Engineer: How does a small protein hold on to a surface where nonpolar side chains lie among lysines, arginines and a few acids? It has to cover the greasy parts without leaving charges buried and unpaired. The target is a winged helix-turn-helix transcriptional regulator from Halobacteria, possibly just one domain of it, and the binder is a 93-residue minibinder.

Target sequence: MAGRKPDVTDEEIIAVLSQASDPVLSTNEVAEQLPIKSNATQIRLKELRSAGRISGKQAGRSWVWWVDK

Starting binder: SLKEEKLARLIARAVKRVSKKIGISQDDLLSAIVILVEDADDVDDAIDFVRDFKEDADEFDEDSLRVIRELPKRALTPESEKKTEEIRKLINQ

Computed backbone of the complex, before any changes:
Amino acid sequence: MAGRKPDVTDEEIIAVLSQASDPVLSTNEVAEQLPIKSNATQIRLKELRSAGRISGKQAGRSWVWWVDK
Amino acid sequence: SLKEEKLARLIARAVKRVSKKIGISQDDLLSAIVILVEDADDVDDAIDFVRDFKEDADEFDEDSLRVIRELPKRALTPESEKKTEEIRKLINQ
Repeated sequence: MAGRKPDVTDEEIIAVLSQASDPVLSTNEVAEQLPIKSNATQIRLKELRSAGRISGKQAGRSWVWWVDK
Repeated sequence: SLKEEKLARLIARAVKRVSKKIGISQDDLLSAIVILVEDADDVDDAIDFVRDFKEDADEFDEDSLRVIRELPKRALTPESEKKTEEIRKLINQ
């Protein structure tokens, strides 16, 4: 079994949203701040939304994400 | 609808293509994808997600793979269970 050290934690992902100057970020904008690609970022963001930790919705062909104040 | 049929076929193809690439059973991956698109606002959103999932499957990091592997442990809604069974038939044809 390979090492299990995570590349990106949930807290790091949430921090991208909470520290952003824009109130809302697209999946690509979040991924630009992380060492993982947009597909992986999307999966992680959807899971965080499902868990109630962030908000998100589809806007056109992109998903956009935010943290509630 | 025609879009929902397209989505079902796309999920079936994604399951068949991605399962061996990331080392997860087809049944588990099917459940994971259904859960991941379950909260989509519309079918076009779900189609886009599955297409991207299929195209970049080789590039998932360890934490993202862990999330995918854990999703099948979650209970499906009755609607998602029905959708899963329909897609399973497409996979196994």

Analyst: All the structures and effects we discuss are computational predictions, untested by experiment. Each candidate makes substitutions in the running best binder, initially the starting sequence.

Engineer: Take p.Phe49Tyr with p.Arg74Lys. Binder Phe49, in helix 3, lies against target Gln42, Ile43 and Lys46, while loop residue Arg74 forms a salt bridge with target Glu47.

Analyst: Predicted affinity falls. The candidate cannot be placed reliably on the target, so its contacts are unknown. The added hydroxyl may be costly to bury, or lysine may pair less well with the acid.

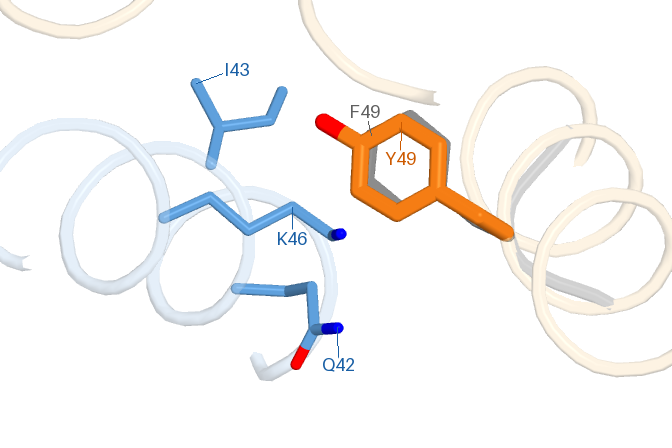
Binder p.Phe49Tyr, overlaid on the earlier pose, with the old side chain gray, the new one orange, and target Gln42, Ile43 and Lys46 blue. Dashes in these pictures mark polar contacts in a single prediction; the description keeps to bonds found in a majority of the models.

Engineer: What about p.Asp39Gly? This binder loop aspartate forms salt bridges with target Lys46 and Arg49.

Analyst: The calculation disfavors it and gives no dependable binding arrangement. Glycine removes the carboxylate and probably loosens the loop, and either could matter.

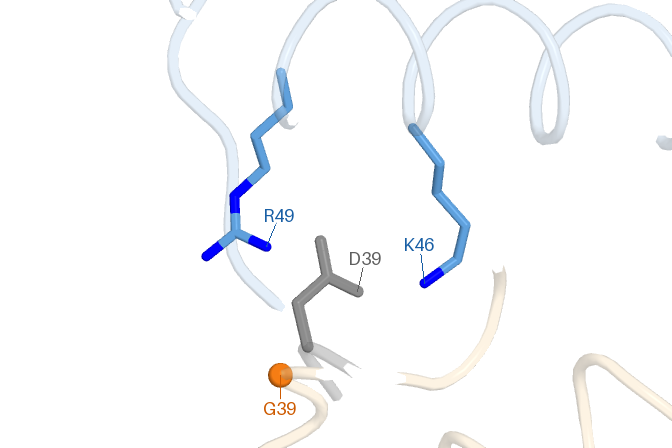
Binder p.Asp39Gly, overlaid on the earlier pose, with target Lys46 and Arg49.

Engineer: Consider p.Glu59Phe with p.Val67Leu. Binder Glu59, in helix 3, pairs with target Lys37, and Val67, in helix 4, touches target Glu47.

Analyst: This candidate is predicted to bind worse, and its placement is uncertain. Losing a charge pair or crowding helix 4 could be responsible.

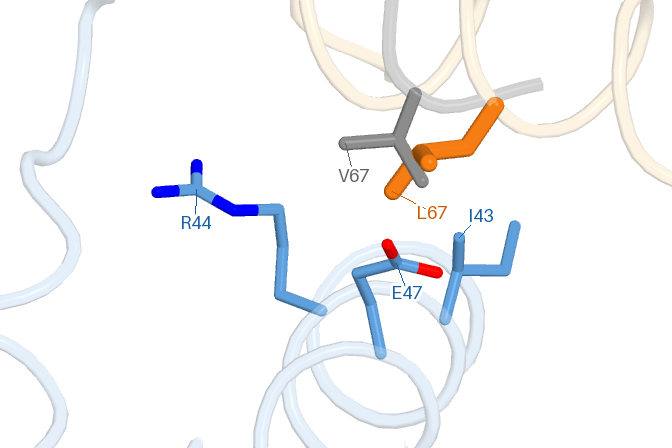
Binder p.Val67Leu beside target Ile43, Arg44 and Glu47.

Engineer: And p.Phe49Gln with p.Arg51Lys, both in helix 3? The Phe49 ring meets target Gln42, Ile43 and Lys46, whereas binder Arg51 has no consistent partner.

Analyst: Predicted affinity drops, and no trustworthy complex emerges. Losing the ring seems the likelier cause, since it sits at the interface, but the pair doesn't isolate it.

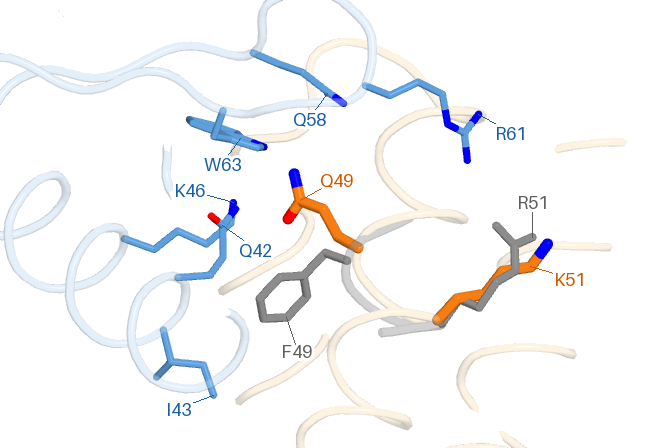
Binder p.Phe49Gln and p.Arg51Lys, overlaid on the earlier pose, with target Gln42, Ile43, Lys46 and Arg61.

Engineer: How about p.Asp61His with p.Ile68Trp? Binder Asp61, in a loop, bridges to target Arg44 and touches Ile36, but sits near the target's like-charged Asp7. Binder Ile68, in helix 4, contacts target Ile43.

Analyst: The pair is disfavored by the calculation, with the binding geometry unresolved. Histidine gives up the negative charge facing Arg44, and tryptophan may be too bulky beside Ile43.

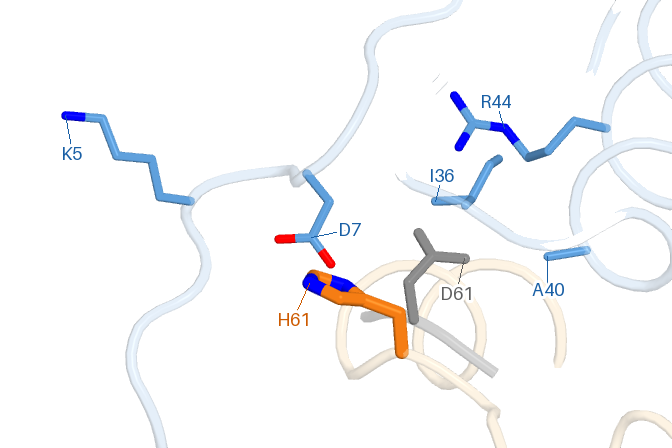
Binder p.Asp61His, overlaid on the earlier pose, with target Asp7, Ile36 and Arg44.

Engineer: What does p.Glu62Gln do? Binder Glu62, in helix 4, makes a salt bridge with target Arg4.

Analyst: Predicted affinity is essentially unchanged, so the starting design remains the running best. The glutamine rests against target Asp7 instead, and binder Val67 gains contact with target Ile43. Either the bridge contributes little, as is common for exposed charge pairs, or the new contacts offset it.

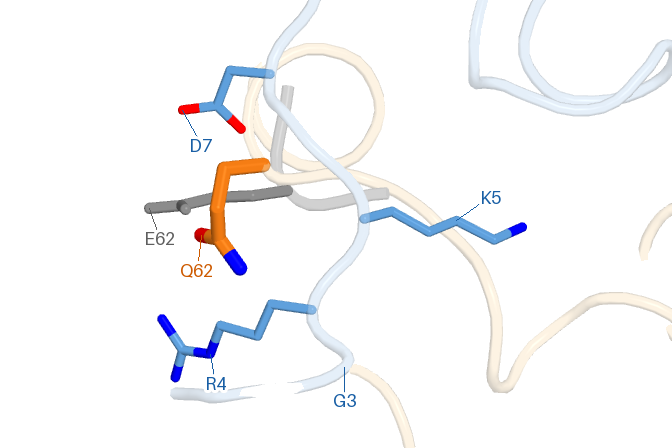
Binder p.Glu62Gln with target Arg4, Lys5 and Asp7.

Engineer: Take p.Ser64Thr. Binder Ser64, in helix 4, touches target Ala40.

Analyst: Predicted affinity rises sharply, and this becomes the running best. Thr64 reaches target Ile43 and Arg44 as well as Ala40. Elsewhere, binder Phe49 gains contact with target Asn39, and binder Val67 with target Ile43. Threonine keeps the hydroxyl and adds a methyl group, which plausibly fills a small gap against the target helix and seats the neighbors better.

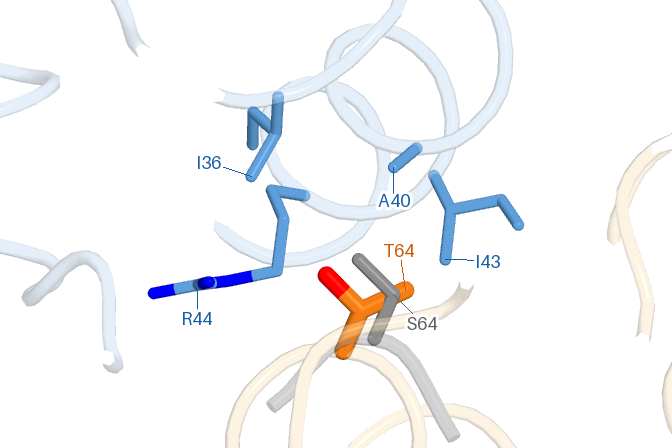
Binder p.Ser64Thr with target Ile36, Ala40, Ile43 and Arg44.

Engineer: And p.Phe53Trp? Binder Phe53, in helix 3, leans on target Ile43.

Analyst: It is predicted to bind worse. Tryptophan still touches Ile43, and contacts appear elsewhere, including a hydrogen bond from binder Asp45 to target Trp63. The contacts don't explain the loss.

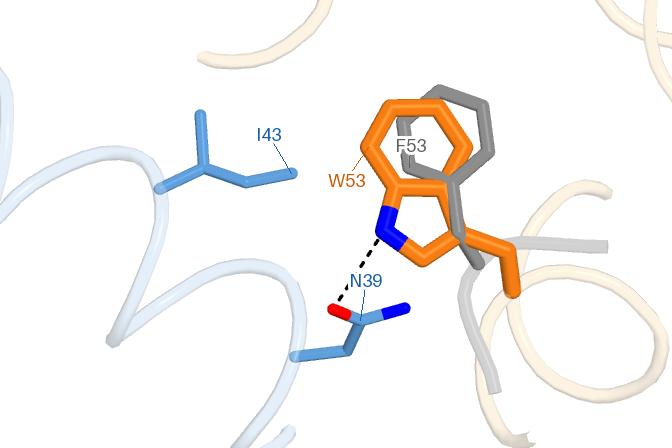
Binder p.Phe53Trp beside target Asn39 and Ile43.

Engineer: Consider p.Asp41Pro with p.Asp42Glu, in the loop before helix 3. Binder Asp41 touches target Gln58 and makes a backbone hydrogen bond to it. Binder Asp42 only grazes target Gln58 and Arg61.

Analyst: The calculation favors the pair, and both join the running best. Pro41 lies against Gln58 and Arg61, while Glu42 just brushes Arg61. Proline may stiffen the loop in a suitable shape, though its share can't be separated. The gain comes despite lost polar contacts, including salt bridges from binder Asp39 to target Arg49 and from binder Asp48 to target Arg61.

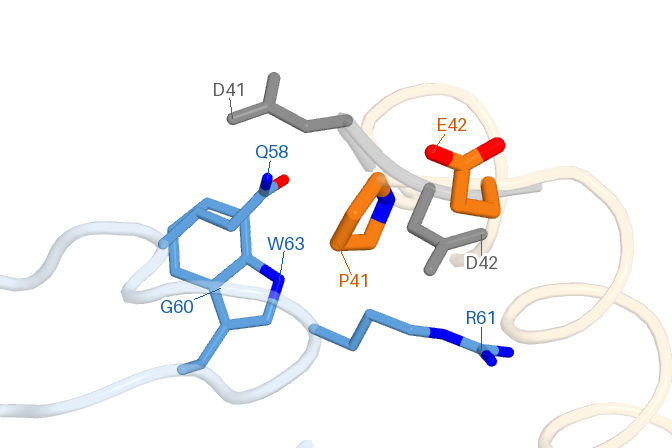
Binder p.Asp41Pro and p.Asp42Glu with target Gln58, Arg61 and Trp63.

Engineer: What about two loop substitutions, p.Asp39Phe and p.Phe60Ile? Binder Asp39 now pairs with target Lys46 and touches Trp63. Binder Phe60 covers target Ala40 and Ile43.

Analyst: Predicted affinity falls steeply. Phe39 contacts Lys46 and Trp63, with a backbone hydrogen bond to the latter, but cannot form the salt bridge. Ile60 leaves the nonpolar patch and merely skims target Lys5. Both losses may count, and the earlier glycine result also suggests that binder position 39 benefits from its charge.

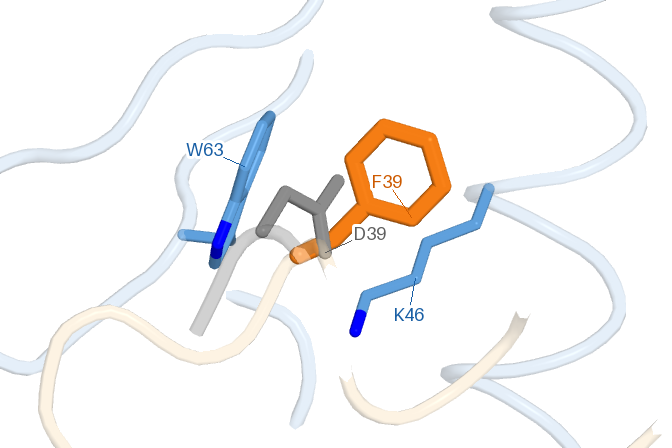
Binder p.Asp39Phe beside target Lys46 and Trp63.

Engineer: And p.Asp61Met? Binder Asp61 still sits near target Asp7, touches Ile36 and bridges to Arg44. It also hydrogen-bonds to the backbone of target Val8.

Analyst: The calculation strongly disfavors it. Methionine lies along target Lys5, Pro6, Asp7 and Ile36, but the bridge and hydrogen bond are gone, and binder Thr64 loses its hydrogen bond and packing with Arg44. The carboxylate may hold that arginine in position, which would outweigh repulsion from Asp7.

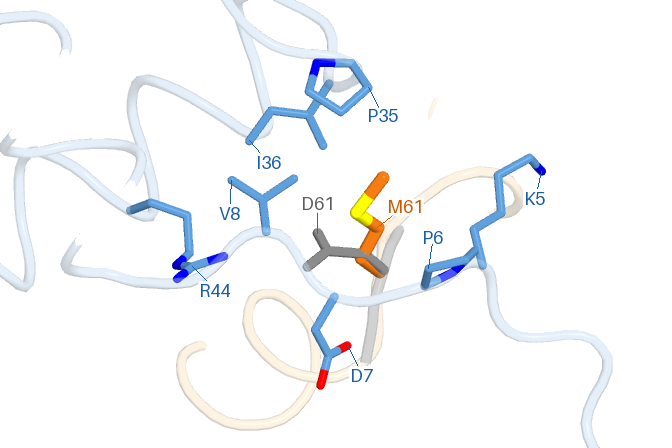
Binder p.Asp61Met with target Asp7, Val8, Ile36 and Arg44.

Engineer: Take p.Asp56Gln with p.Asp63Ser. Binder Asp56, in helix 3, hardly reaches target Lys37 and Asn39. Binder Asp63, in helix 4, sits against another acid, target Asp7.

Analyst: This candidate is predicted to bind better and becomes the running best. Gln56 rests on Lys37 and hydrogen-bonds to the Asn39 backbone, while Ser63 makes side-chain and backbone hydrogen bonds with Asp7. Binder Phe49 and Phe53 gain contacts too, though binder Asp39 and Glu62 give some up. Longer reach and relief of repulsion are both plausible reasons, and neither is isolated.

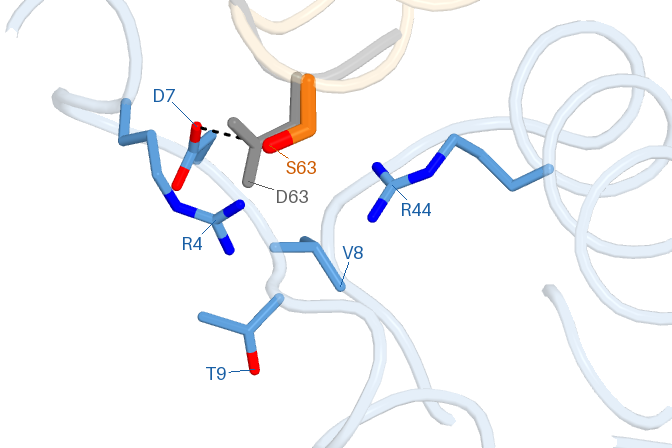
Binder p.Asp63Ser with target Arg4, Asp7, Val8 and Arg44.

Engineer: How about p.Glu62His with p.Val67Glu? Binder Glu62 touches target Arg4, and binder Val67 touches target Ile43 and Glu47.

Analyst: Predicted affinity declines. His62 makes a backbone hydrogen bond to target Asp7. Glu67 loses Ile43 and puts its charge beside Glu47, and binder Phe49 comes away from target Gln42 and Ile43. Since position 62 tolerates glutamine, the new acid at 67 is the likelier cause.

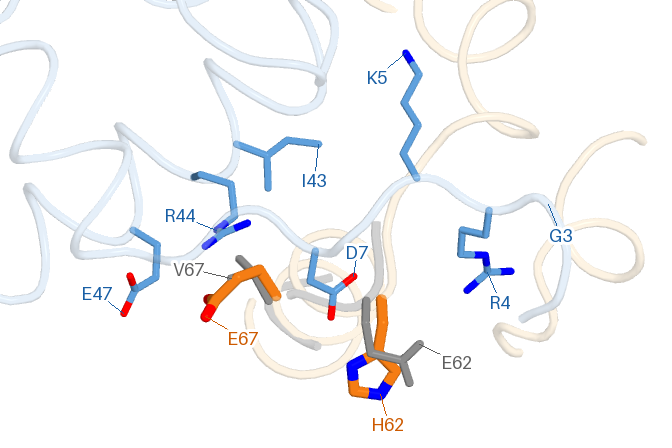
Binder p.Val67Glu and p.Glu62His with target Arg4, Asp7, Ile43 and Glu47.

Engineer: What of p.Val67Phe alone, replacing the same valine against target Ile43 and Glu47?

Analyst: It is predicted to bind much worse. The ring meets target Arg44 and Glu47 but misses Ile43, and binder Thr64 no longer nestles against Arg44. Together with the leucine and glutamate candidates, this suggests that the space suits a compact nonpolar side chain.

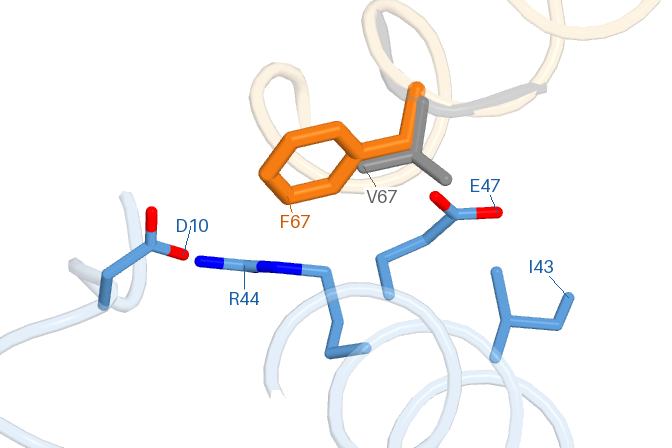
Binder p.Val67Phe beside target Ile43, Arg44 and Glu47.

Engineer: And p.Asp61Tyr? The binder aspartate contacts target Asp7 and Ile36, and bonds to the target's Val8 backbone and Arg44 side chain.

Analyst: Predicted affinity falls a long way, and the binder's position becomes unclear. Histidine, methionine and tyrosine are all larger and lack the negative charge, so a short acid appears to fit best.

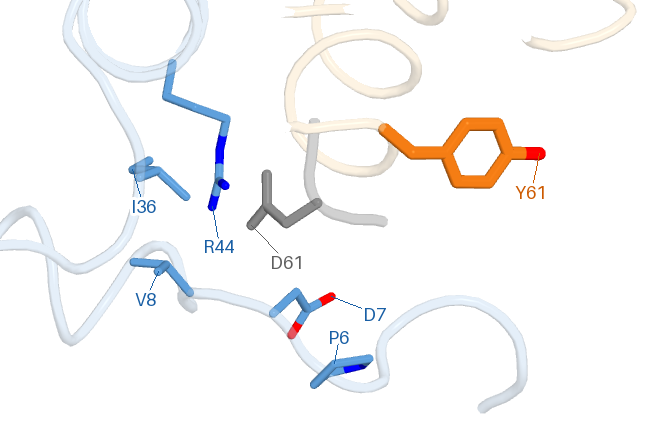
Binder p.Asp61Tyr, overlaid on the earlier pose, with target Asp7, Val8, Ile36 and Arg44.

Engineer: Consider p.Phe49Arg with p.Ser63Glu. Binder Phe49 now lies against target Asn39, Gln42 and Ile43, with a backbone hydrogen bond to Asn39. Binder Ser63 hydrogen-bonds to target Asp7.

Analyst: The pair is heavily disfavored by the calculation. Arg49 makes only glancing contacts, and Glu63 touches target Asp7 and Val8 without the hydrogen bonds. Other contacts shift: binder Glu38 gains a bridge to target Lys46, while binder Leu36 loses its backbone bond there. Charge beside a nonpolar patch and an acid beside Asp7 could each hurt.

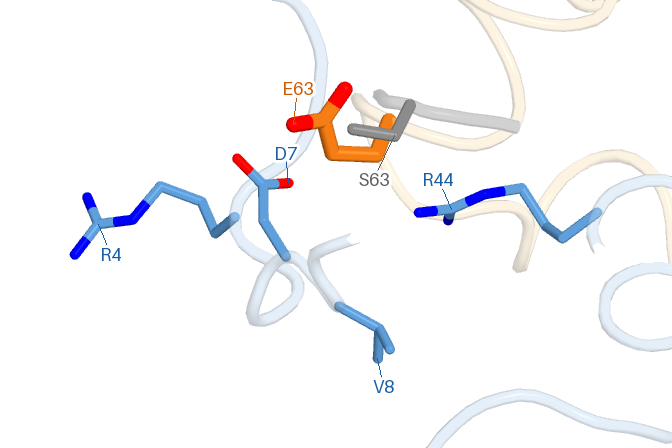
Binder p.Ser63Glu with target Arg4, Asp7, Val8 and Arg44.

Engineer: What about p.Leu36Gln with p.Phe49Tyr? Binder Leu36, in helix 2, touches target Ile43 and makes that backbone bond to Lys46. Phe49 has the contacts just described.

Analyst: Predicted affinity goes down. Gln36 keeps leucine's contacts, whereas Tyr49 keeps target Asn39 but loses Gln42 and Ile43. Both substitutions add polarity near Ile43, which may be the cost. Every replacement of Phe49 is disfavored, though always alongside another substitution.

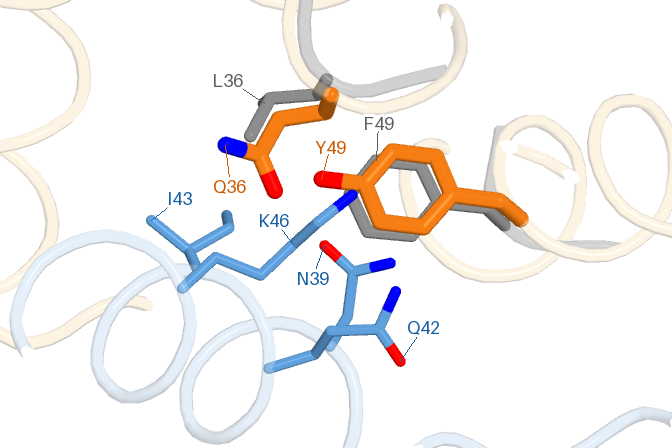
Binder p.Phe49Tyr and p.Leu36Gln with target Asn39, Gln42, Ile43 and Lys46.

Engineer: And p.Phe53Val? Binder Phe53 now rests against target Asn39 and Ile43.

Analyst: The calculation disfavors it. Valine loses Ile43 and scarcely reaches Asn39, and binder Phe49 and Gln56 lose their hydrogen bonds to Asn39. With tryptophan also disfavored, phenylalanine seems about the size this space accepts.

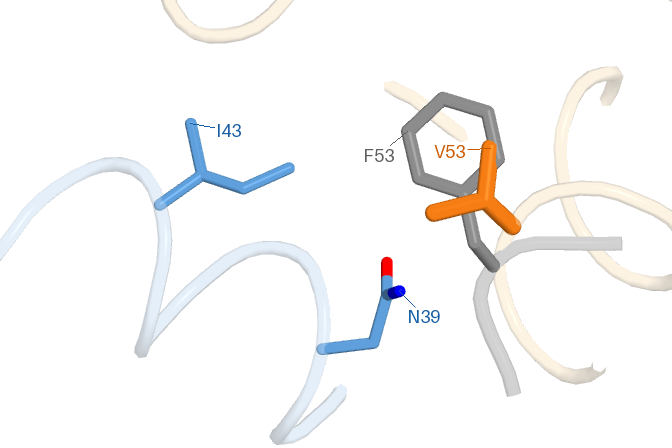
Binder p.Phe53Val beside target Asn39 and Ile43.

Engineer: Which design comes out best overall?

Analyst: The one carrying p.Asp41Pro, p.Asp42Glu, p.Asp56Gln, p.Asp63Ser and p.Ser64Thr. It is predicted to bind far better than the start, with a confidently modelled interface.

Its sequence: SLKEEKLARLIARAVKRVSKKIGISQDDLLSAIVILVEDAPEVDDAIDFVRDFKEQADEFDESTLRVIRELPKRALTPESEKKTEEIRKLINQ

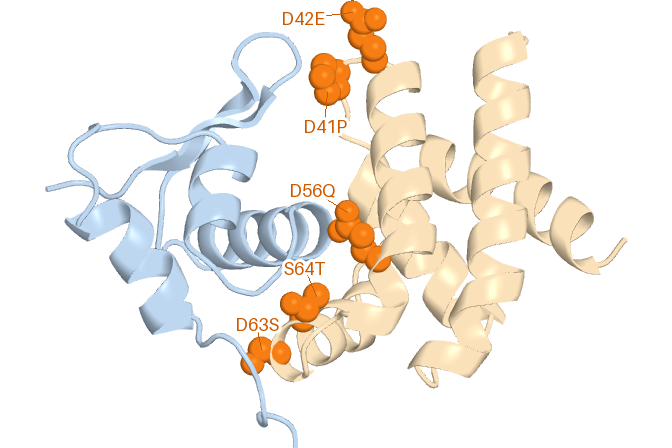
The whole final complex, with the target pale blue, the binder pale orange, and side chains that differ from the start as orange spheres.

Engineer: So what does this target want from a binder?

Analyst: The predictions favor a closely fitted, largely nonpolar cover over target Ile43 and Ala40, made by binder Leu36, Phe49, Phe53, Phe60, Thr64, Val67 and Ile68. Single substitutions give the clearest support for threonine at 64, phenylalanine at 53 and valine at 67.

Around that patch, they favor aspartate at binder position 61, facing target Arg44 and the Val8 backbone, and aspartate at 39, facing target Lys46. On evidence from paired substitutions only, they also favor a small neutral hydrogen-bond donor at 63 beside target Asp7, glutamine at 56 reaching target Asn39, and proline at 41 against target Gln58 and Arg61. The charge at binder position 62 appears dispensable.

They argue against stripping the carboxylate from binder position 39 or 61, resizing the ring at 53, or enlarging 67. Less directly, they disfavor polar replacements at 49 and acids at 63 or 67, which would face the target's Asp7 and Glu47.